How does a small helical protein hold on to a surface that is partly oily and partly polar? The site here, on an ankyrin repeat domain-containing protein from Caenorhabditis, is made of helices and neighbouring loops that display hydrophobic side chains alongside charged ones and amides. A binder has to cover the nonpolar groups without crowding them, and without cutting polar groups off from water unless it offers them another partner.

The target sequence is: MPAAAEEKATAMLLQCIENGRVDILCSILSQMKNKADFHEQVDVICCSEGTLLHIAVTLDSTDTVSALLANGVNACVQNNEGKTAFQCCKSDAVRNAFVQEVLRAITMSK

The starting design, a minibinder of 77 residues, is: SLKKIIQKLMLRLEPLEAHVERKASKGKISEKEKEFLLKIIEKLREVLKSIKNPEEYEEKKEKIMKDLKKIAKDIKD

Folding the sequences together gives this model.
């Protein structure tokens, strides 16, 4: 079924995040960015924490958060508690990953 | 879409505000600089909330981006 194929890509990305394989995560994301269904696969609520970005924040993984943000995942998605991933941050290091991405986006945008 | 553009801009203000406060608490910017930057952020929040259609956004977007770039420049160091 098409839904099963889409969940396979999300599950693969989730496994990279949970295992700390940022190198593999970035490789997969780089190949996915040019596909029309990129956001449908990376921005979906996929667990109780929320999206892949919410999970990375919950794991307090600065490198994973930076990689996801640099590859264009949607930081505006709210989880089932109504919170964005930024609102779930536990450490200043992870918060700073969001700040650096915002600064980059503002400086380089348009 | 307009709704997504406004939401994106509104959500960028939260990390910037937190960073301004953090830099001030560490003595990296003065209280005067903190107050100035926080006032710009609140003005941007009010402007963004007031925009109801694409024509209003087009009229205001250059000022919004100029203010965002000013904040980014001032807290980058």

All structures and outcomes here are computed, and none has been checked by experiment.

The starting design meets the target with two helices. Its first helix lies across the target's Phe86, Val99 and Val102 and reaches the loop residues Cys76 and Thr84, while its third helix rests on the target's Ile106 and Leu103. Each trial alters the best design so far, called the baseline, and every change is made in the binder.

What happens when P15Q and A72M are made together? The binder's Pro15, in the first helix, sits against the target's Phe86, Val99 and Val102, and its Ala72, in the third helix, lies on Ile106. The variant scores far below the baseline, and the model finds no reliable way to dock it. Glutamine may bring a polar amide into an oily hollow, or methionine may need more room than alanine leaves. With both changed at once, the cause cannot be assigned.

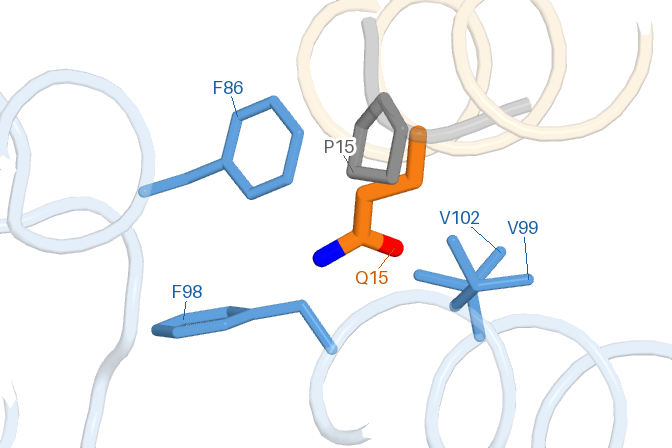
P15Q, with the variant laid onto the earlier design's pose, is shown near the target's Phe86, Phe98, Val99 and Val102, with the old side chain in gray, the new one in orange and target residues in blue. Dashes in these pictures mark polar contacts in a single prediction; only those that persist from model to model count as bonds in the text.

How does the pair L11Q and R12K fare? These neighbours in the binder's first helix touch different places: Leu11 meets the target's Cys76 and Thr84, and Arg12 leans on Val102. Predicted affinity is much lower, and the placement of the binder becomes uncertain. Lysine keeps arginine's charge, so the swap of a hydrophobic leucine for a polar glutamine is the more drastic chemistry, but this trial does not separate the two.

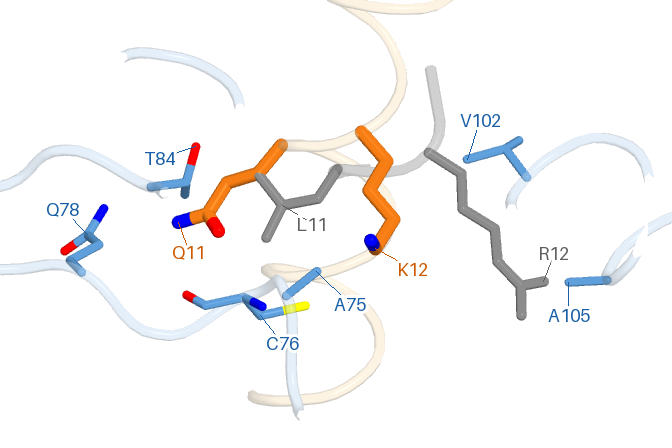
L11Q and R12K, laid onto the earlier design's pose, are shown with the target's Ala75, Cys76, Gln78, Thr84, Val102 and Ala105.

What does A72I do on its own? It replaces the binder's methyl group on the target's Ile106 with a larger, branched hydrocarbon. By the model, this design is far less likely to bind, and no dependable complex emerges. Isoleucine is chemically a match for a hydrophobic partner, so the likely trouble is shape: the third helix may lie too close to the target to admit the extra bulk.

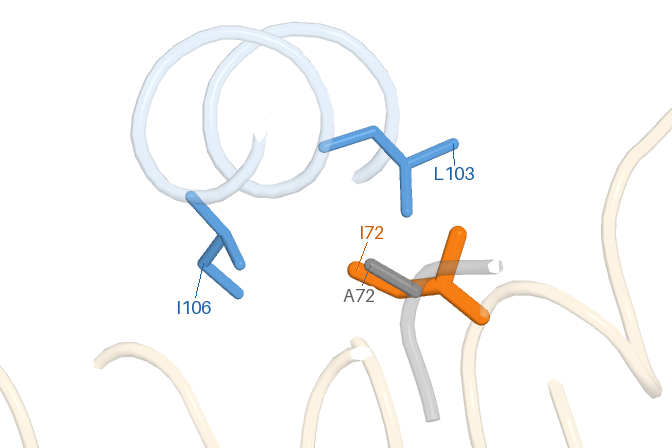
A72I is shown beside the target's Leu103 and Ile106.

What follows from combining E14P with R22E? In the binder's first helix, Glu14 rests on the target's Phe86, while Arg22 only grazes Asp92, Arg95, Asn96 and Val99. The pair scores far below the baseline, with no trustworthy docked structure. Proline lacks a backbone amide hydrogen, and placing one directly before Pro15 could distort the helix. Reversing the charge at position 22 could also repel Asp92. Either effect, or both, may be responsible.

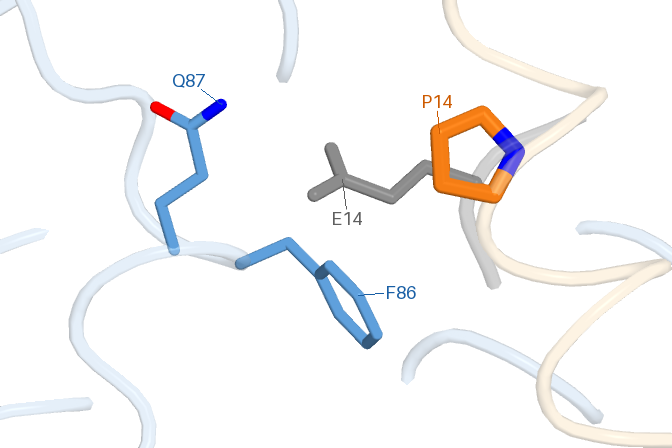
E14P, laid onto the earlier design's pose, is shown with the target's Phe86 and Gln87.

How does the same position respond to E14R alone? The binder's glutamate on the target's Phe86 becomes a longer, positively charged residue. Predicted affinity falls steeply, and the model cannot settle on an arrangement for the two proteins. There are no new contacts to read, but the result suggests that glutamate supplies something, in charge, length or hydrogen bonding, that arginine cannot.

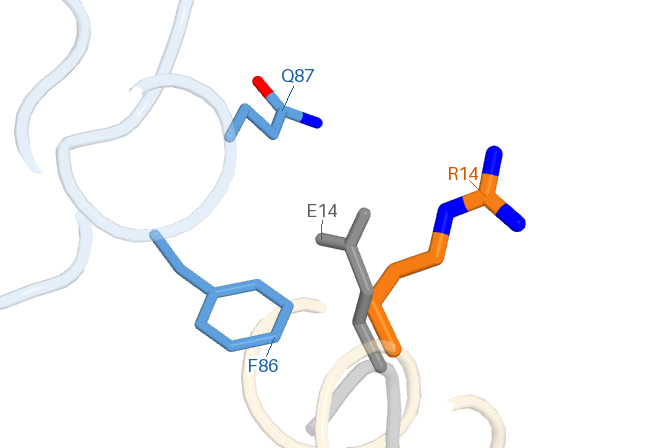
E14R, laid onto the earlier design's pose, is shown with the target's Phe86 and Gln87.

What is the effect of H19K? The binder's His19, further along the first helix, lies against the target's Val99. The lysine version is much less likely to bind, by the model, and its position on the target is unresolved. A compact, mostly neutral ring plausibly covers valine better than a flexible chain whose charged tip needs water.

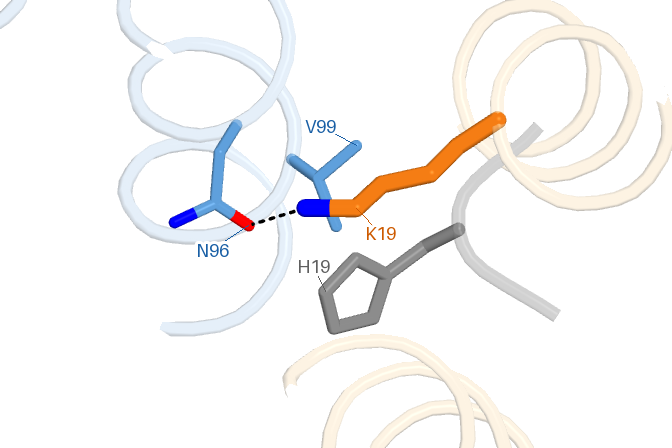
H19K is shown near the target's Asn96 and Val99.

Where do R12Q and L68M together take the design? The binder's Arg12 contacts the target's Val102 from the first helix, and its Leu68 contacts Ile106 from the third. This variant scores above the baseline and replaces it, so both changes carry forward. Gln12 still lies on Val102, and Met68 on Ile106. Removing a charge beside a hydrophobic residue may help, as may the pliable, unbranched chain of methionine. The unchanged partners do not explain the gain, however, and neither change can be credited alone.

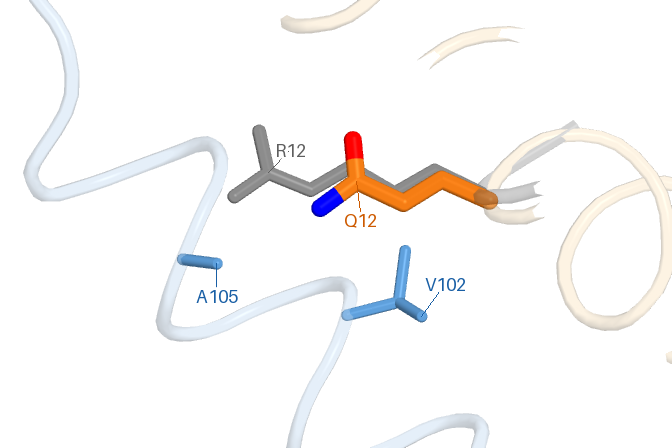
R12Q is shown with the target's Val102 and Ala105.

What comes of L16F with R22L? The binder's Leu16 sits against both Val102 and Ile106 of the target, and in this baseline its Arg22 rests on Asp92. Predicted affinity is far lower, and no convincing binding arrangement is found. A rigid phenyl ring may not fit the space that leucine fills, and leucine at position 22 gives up a positive charge beside an acidic residue. Both explanations remain open.

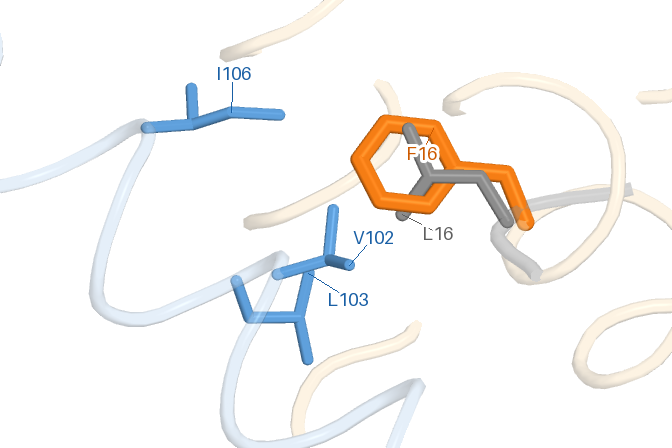
L16F is shown among the target's Val102, Leu103 and Ile106.

How does K8R compare with the baseline? The binder's Lys8, early in the first helix, just brushes the target's Cys76. The two designs score about the same, and the baseline keeps its lysine. Arg8 does make firmer contact with Cys76, but a long, charged side chain at the rim probably stays largely in water either way. An added contact need not add predicted affinity.

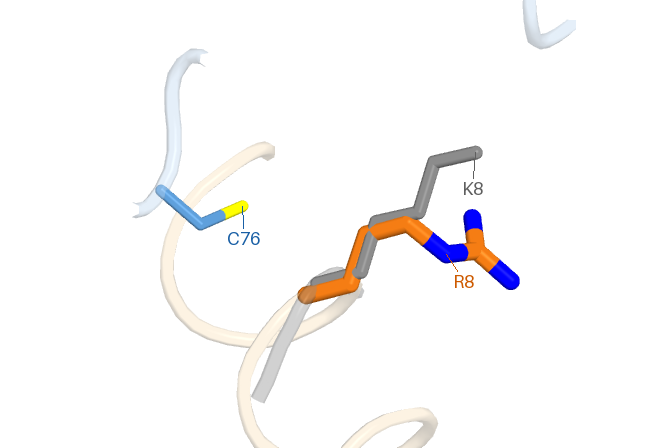
K8R is shown next to the target's Cys76.

What does the model make of K69Y? The binder's Lys69, in the third helix, lays its chain on the target's Ile106 and forms a hydrogen bond to the backbone of Ser109. The variant comes out far less likely to bind. Tyr69 still touches Ile106, but the hydrogen bond is gone. Lysine seems to suit this spot by doing two jobs, with a hydrocarbon stalk for the isoleucine and a mobile amino group for the loop beyond it.

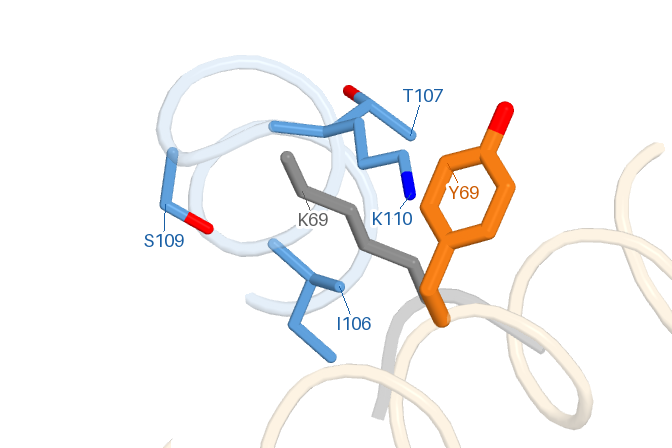
K69Y is shown with the target's Ile106, Thr107, Ser109 and Lys110.

What happens with A72Y in this baseline? The binder's small Ala72, lying on the target's Ile106, becomes a large aromatic residue with a hydroxyl tip. The design scores far below the baseline and cannot be placed on the target with any assurance. As with isoleucine, the simplest inference is that there is little room here.

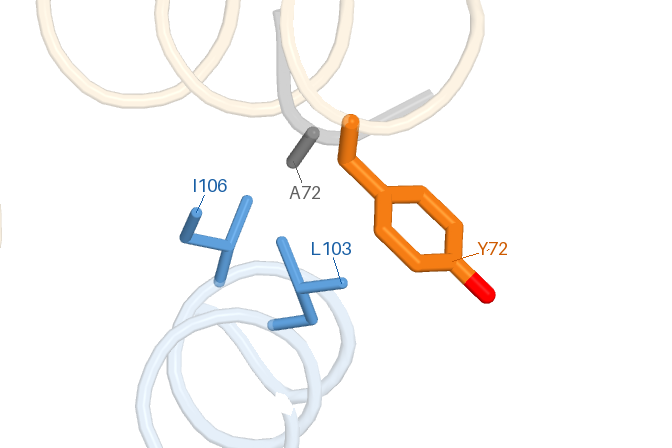
A72Y is shown beside the target's Leu103 and Ile106.

How does the same substitution play out in the first helix, as A18Y? In the baseline, the binder's Ala18 makes only glancing contact with the target's Phe86. Predicted affinity is higher, and the variant becomes the new baseline. Tyr18 lies against Phe86, Arg95 and Val99, and forms a hydrogen bond to Asp92. This alanine apparently had vacant space beside it, where a ring can cover nonpolar surface while its hydroxyl reaches a carboxylate.

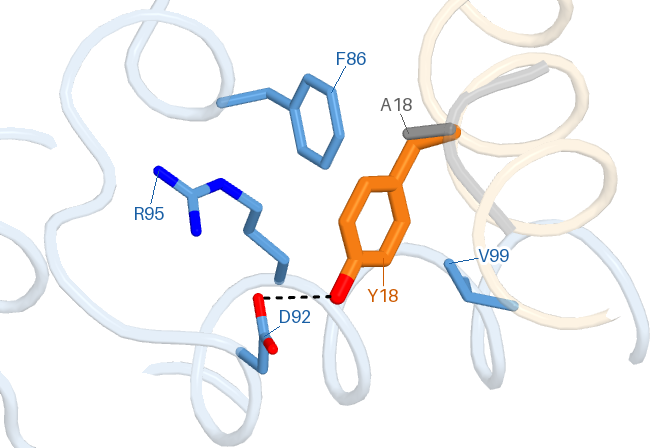
A18Y is shown with the target's Phe86, Asp92, Arg95 and Val99.

What does E14W bring about? The binder's Glu14 now touches the target's Phe86 and Gln87, and is hydrogen bonded to Gln87. The tryptophan variant scores far below the baseline. Trp14 contacts both residues but makes no such bond. Together with the arginine result, this suggests that the position favors a modestly sized hydrogen bond acceptor over a bulkier group, even an aromatic one next to phenylalanine.

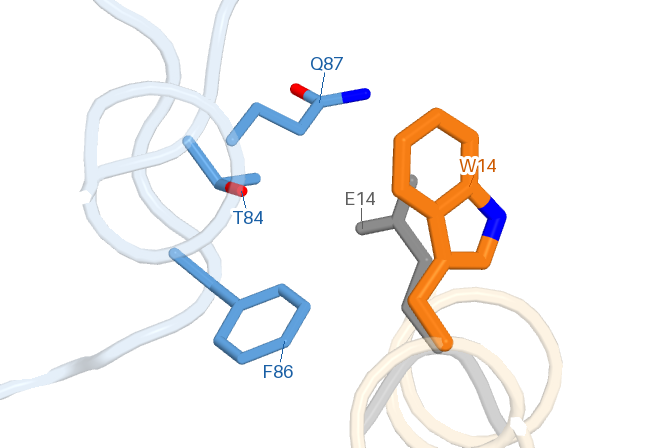
E14W is shown with the target's Thr84, Phe86 and Gln87.

What difference does Y18H make? The binder's Tyr18 covers the target's Phe86, Arg95 and Val99 and bonds to Asp92, and histidine is a smaller polar ring. By the model, the variant is less likely to bind. His18 keeps Phe86 and Arg95 but loses both the Val99 contact and the hydrogen bond. Like alanine, it is probably too short to span this patch.

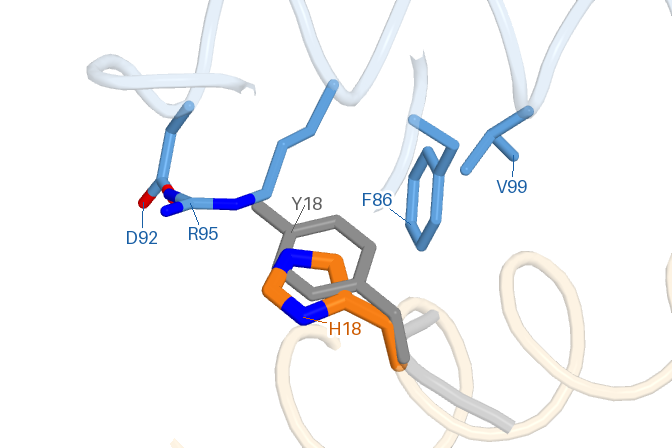
Y18H is shown with the target's Phe86, Asp92, Arg95 and Val99.

How does the design respond to L11Y? The binder's Leu11 rests on the target's loop residues Cys76 and Thr84. The variant scores above the baseline, and Tyr11 is carried forward. It keeps Cys76 and gives up Thr84, while gaining Ala75 and Val102. The broad ring seems to bridge the loop and the helix that bears Val102, covering nonpolar surface that leucine did not reach.

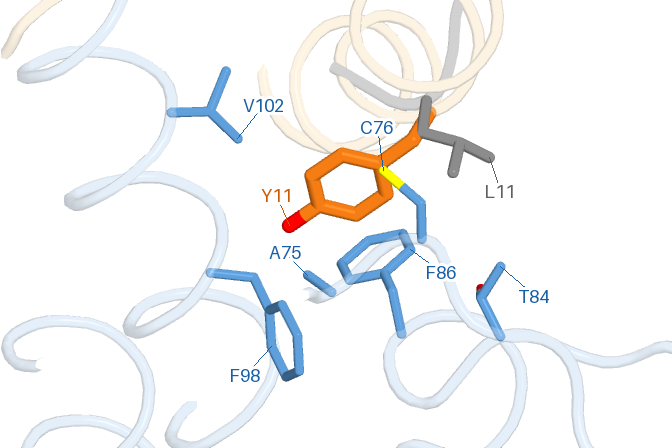
L11Y is shown with the target's Ala75, Cys76, Thr84, Phe86, Phe98 and Val102.

What does A72Y do now that the baseline has Tyr11 and Tyr18? The binder's Ala72 still sits on the target's Ile106. Predicted affinity is lower, though the drop is less severe than before. This time a complex is modelled, with Tyr72 touching Leu103, Ile106 and Thr107. Elsewhere, the binder's Lys69 loses its contact with Ile106, and its Asp77 loses a hydrogen bond to the target's Gln100. The ring probably shifts the third helix, so that its own contacts come at the expense of others.

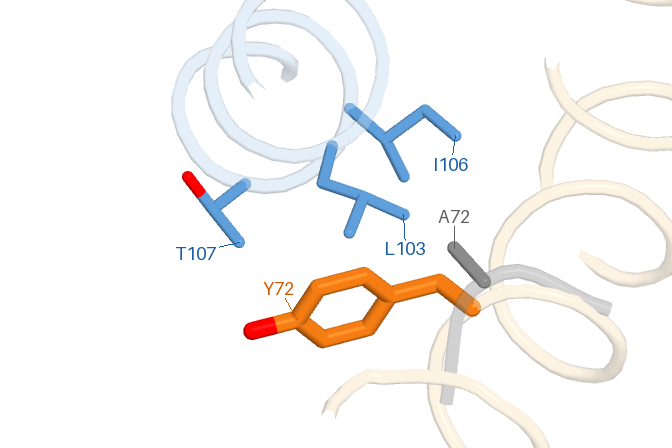
A72Y is shown with the target's Leu103, Ile106 and Thr107.

Where does S25R leave the design? The binder's Ser25, toward the end of the first helix, has no consistent contact with the target. Predicted affinity is essentially unchanged, so serine stays. Arg25 only skims the target's Asp92. Opposite charges attract, but a fleeting encounter in water probably contributes little.

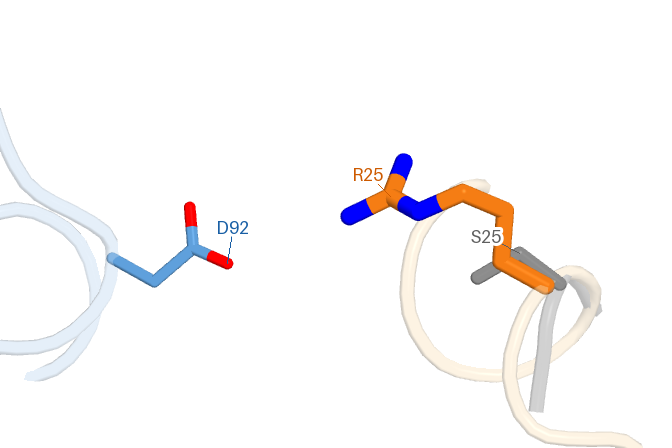
S25R is shown near the target's Asp92.

What results from pairing Y11Q with E14M? The binder's Tyr11 spans the target's Ala75, Cys76 and Val102, while its Glu14 touches Phe86 and Gln87 and is hydrogen bonded to the latter. The pair scores below the baseline. Gln11 holds on to Ala75 and Cys76 but not Val102, and Met14 keeps both of its neighbours without the hydrogen bond. Each loss agrees with earlier trials at these positions, though their shares of the decline are unknown.

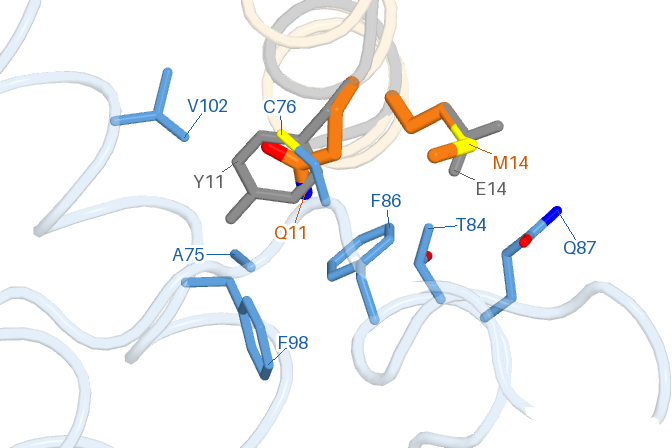
Y11Q and E14M are shown with the target's Ala75, Cys76, Thr84, Phe86, Gln87, Phe98 and Val102.

What is the consequence of F36K? The binder's Phe36 lies in its second helix and makes no lasting contact with the target. By the model, the variant is about as likely to bind as the baseline, and the change is not kept. Lys36 also stays clear of the target, which probably explains why so different a side chain matters so little.

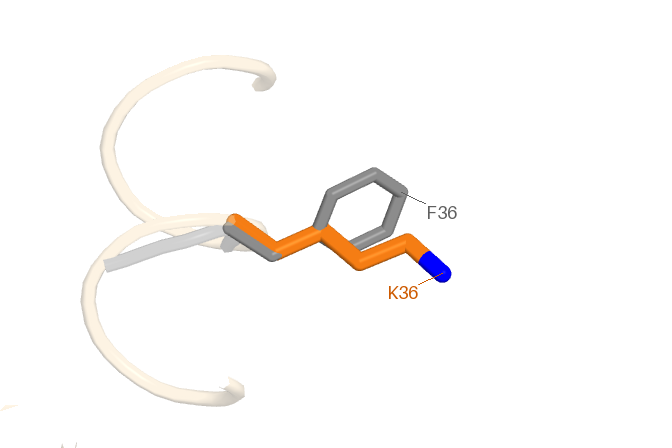
F36K is shown with no target residue close enough to be drawn.

The best design overall carries L11Y, R12Q, A18Y and L68M. It scores far above the starting design, and the model is confident of its interface.

Its sequence is: SLKKIIQKLMYQLEPLEYHVERKASKGKISEKEKEFLLKIIEKLREVLKSIKNPEEYEEKKEKIMKDMKKIAKDIKD

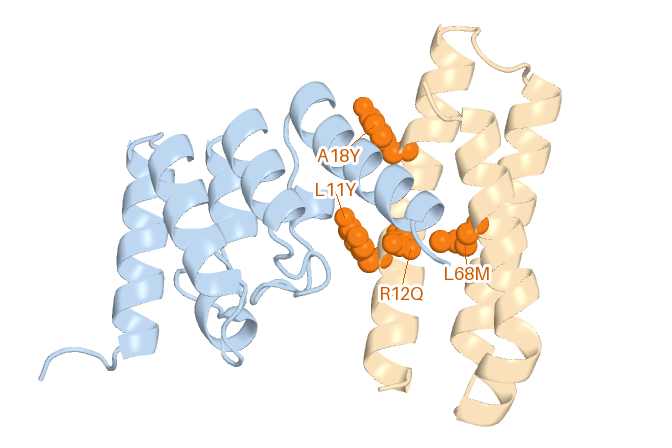
The final complex is shown whole, with the target in pale blue, the binder in pale orange and the side chains that differ from the start as orange spheres.

For this target, the predictions favor close nonpolar cover over Phe86, Val99, Val102 and Ile106, with hydrogen bonds around the edges. The binder's first helix does most of the covering. It favors tyrosine at position 11, linking the target's Ala75 and Cys76 to Val102, and tyrosine at position 18, long enough to lie across Phe86, Arg95 and Val99 and bond to Asp92. The binder's Pro15 sits among Phe86, Phe98, Val99 and Val102, with Leu16 on Val102 and Ile106 and His19 on Val99, although Pro15 and Leu16 were only ever changed alongside other residues. The binder's Gln12 on Val102 and Met68 on Ile106 are favored as a pair. Around Ile106, the model also prefers a small alanine at position 72 and a lysine at position 69 that reaches the backbone of Ser109. Glutamate at position 14 supplies a partner for the target's Gln87, and the binder's Asp77 supplies one for Gln100.

The predictions argue against bulk at position 72, lysine at position 19, a short side chain at position 18, and giving up the hydrogen bonds at positions 14 and 69 for an aromatic ring. The basic residues tried at positions 8, 25 and 36 make no appreciable difference. In these models, a larger side chain pays where it fills open space and leaves the existing contacts of its neighbours intact.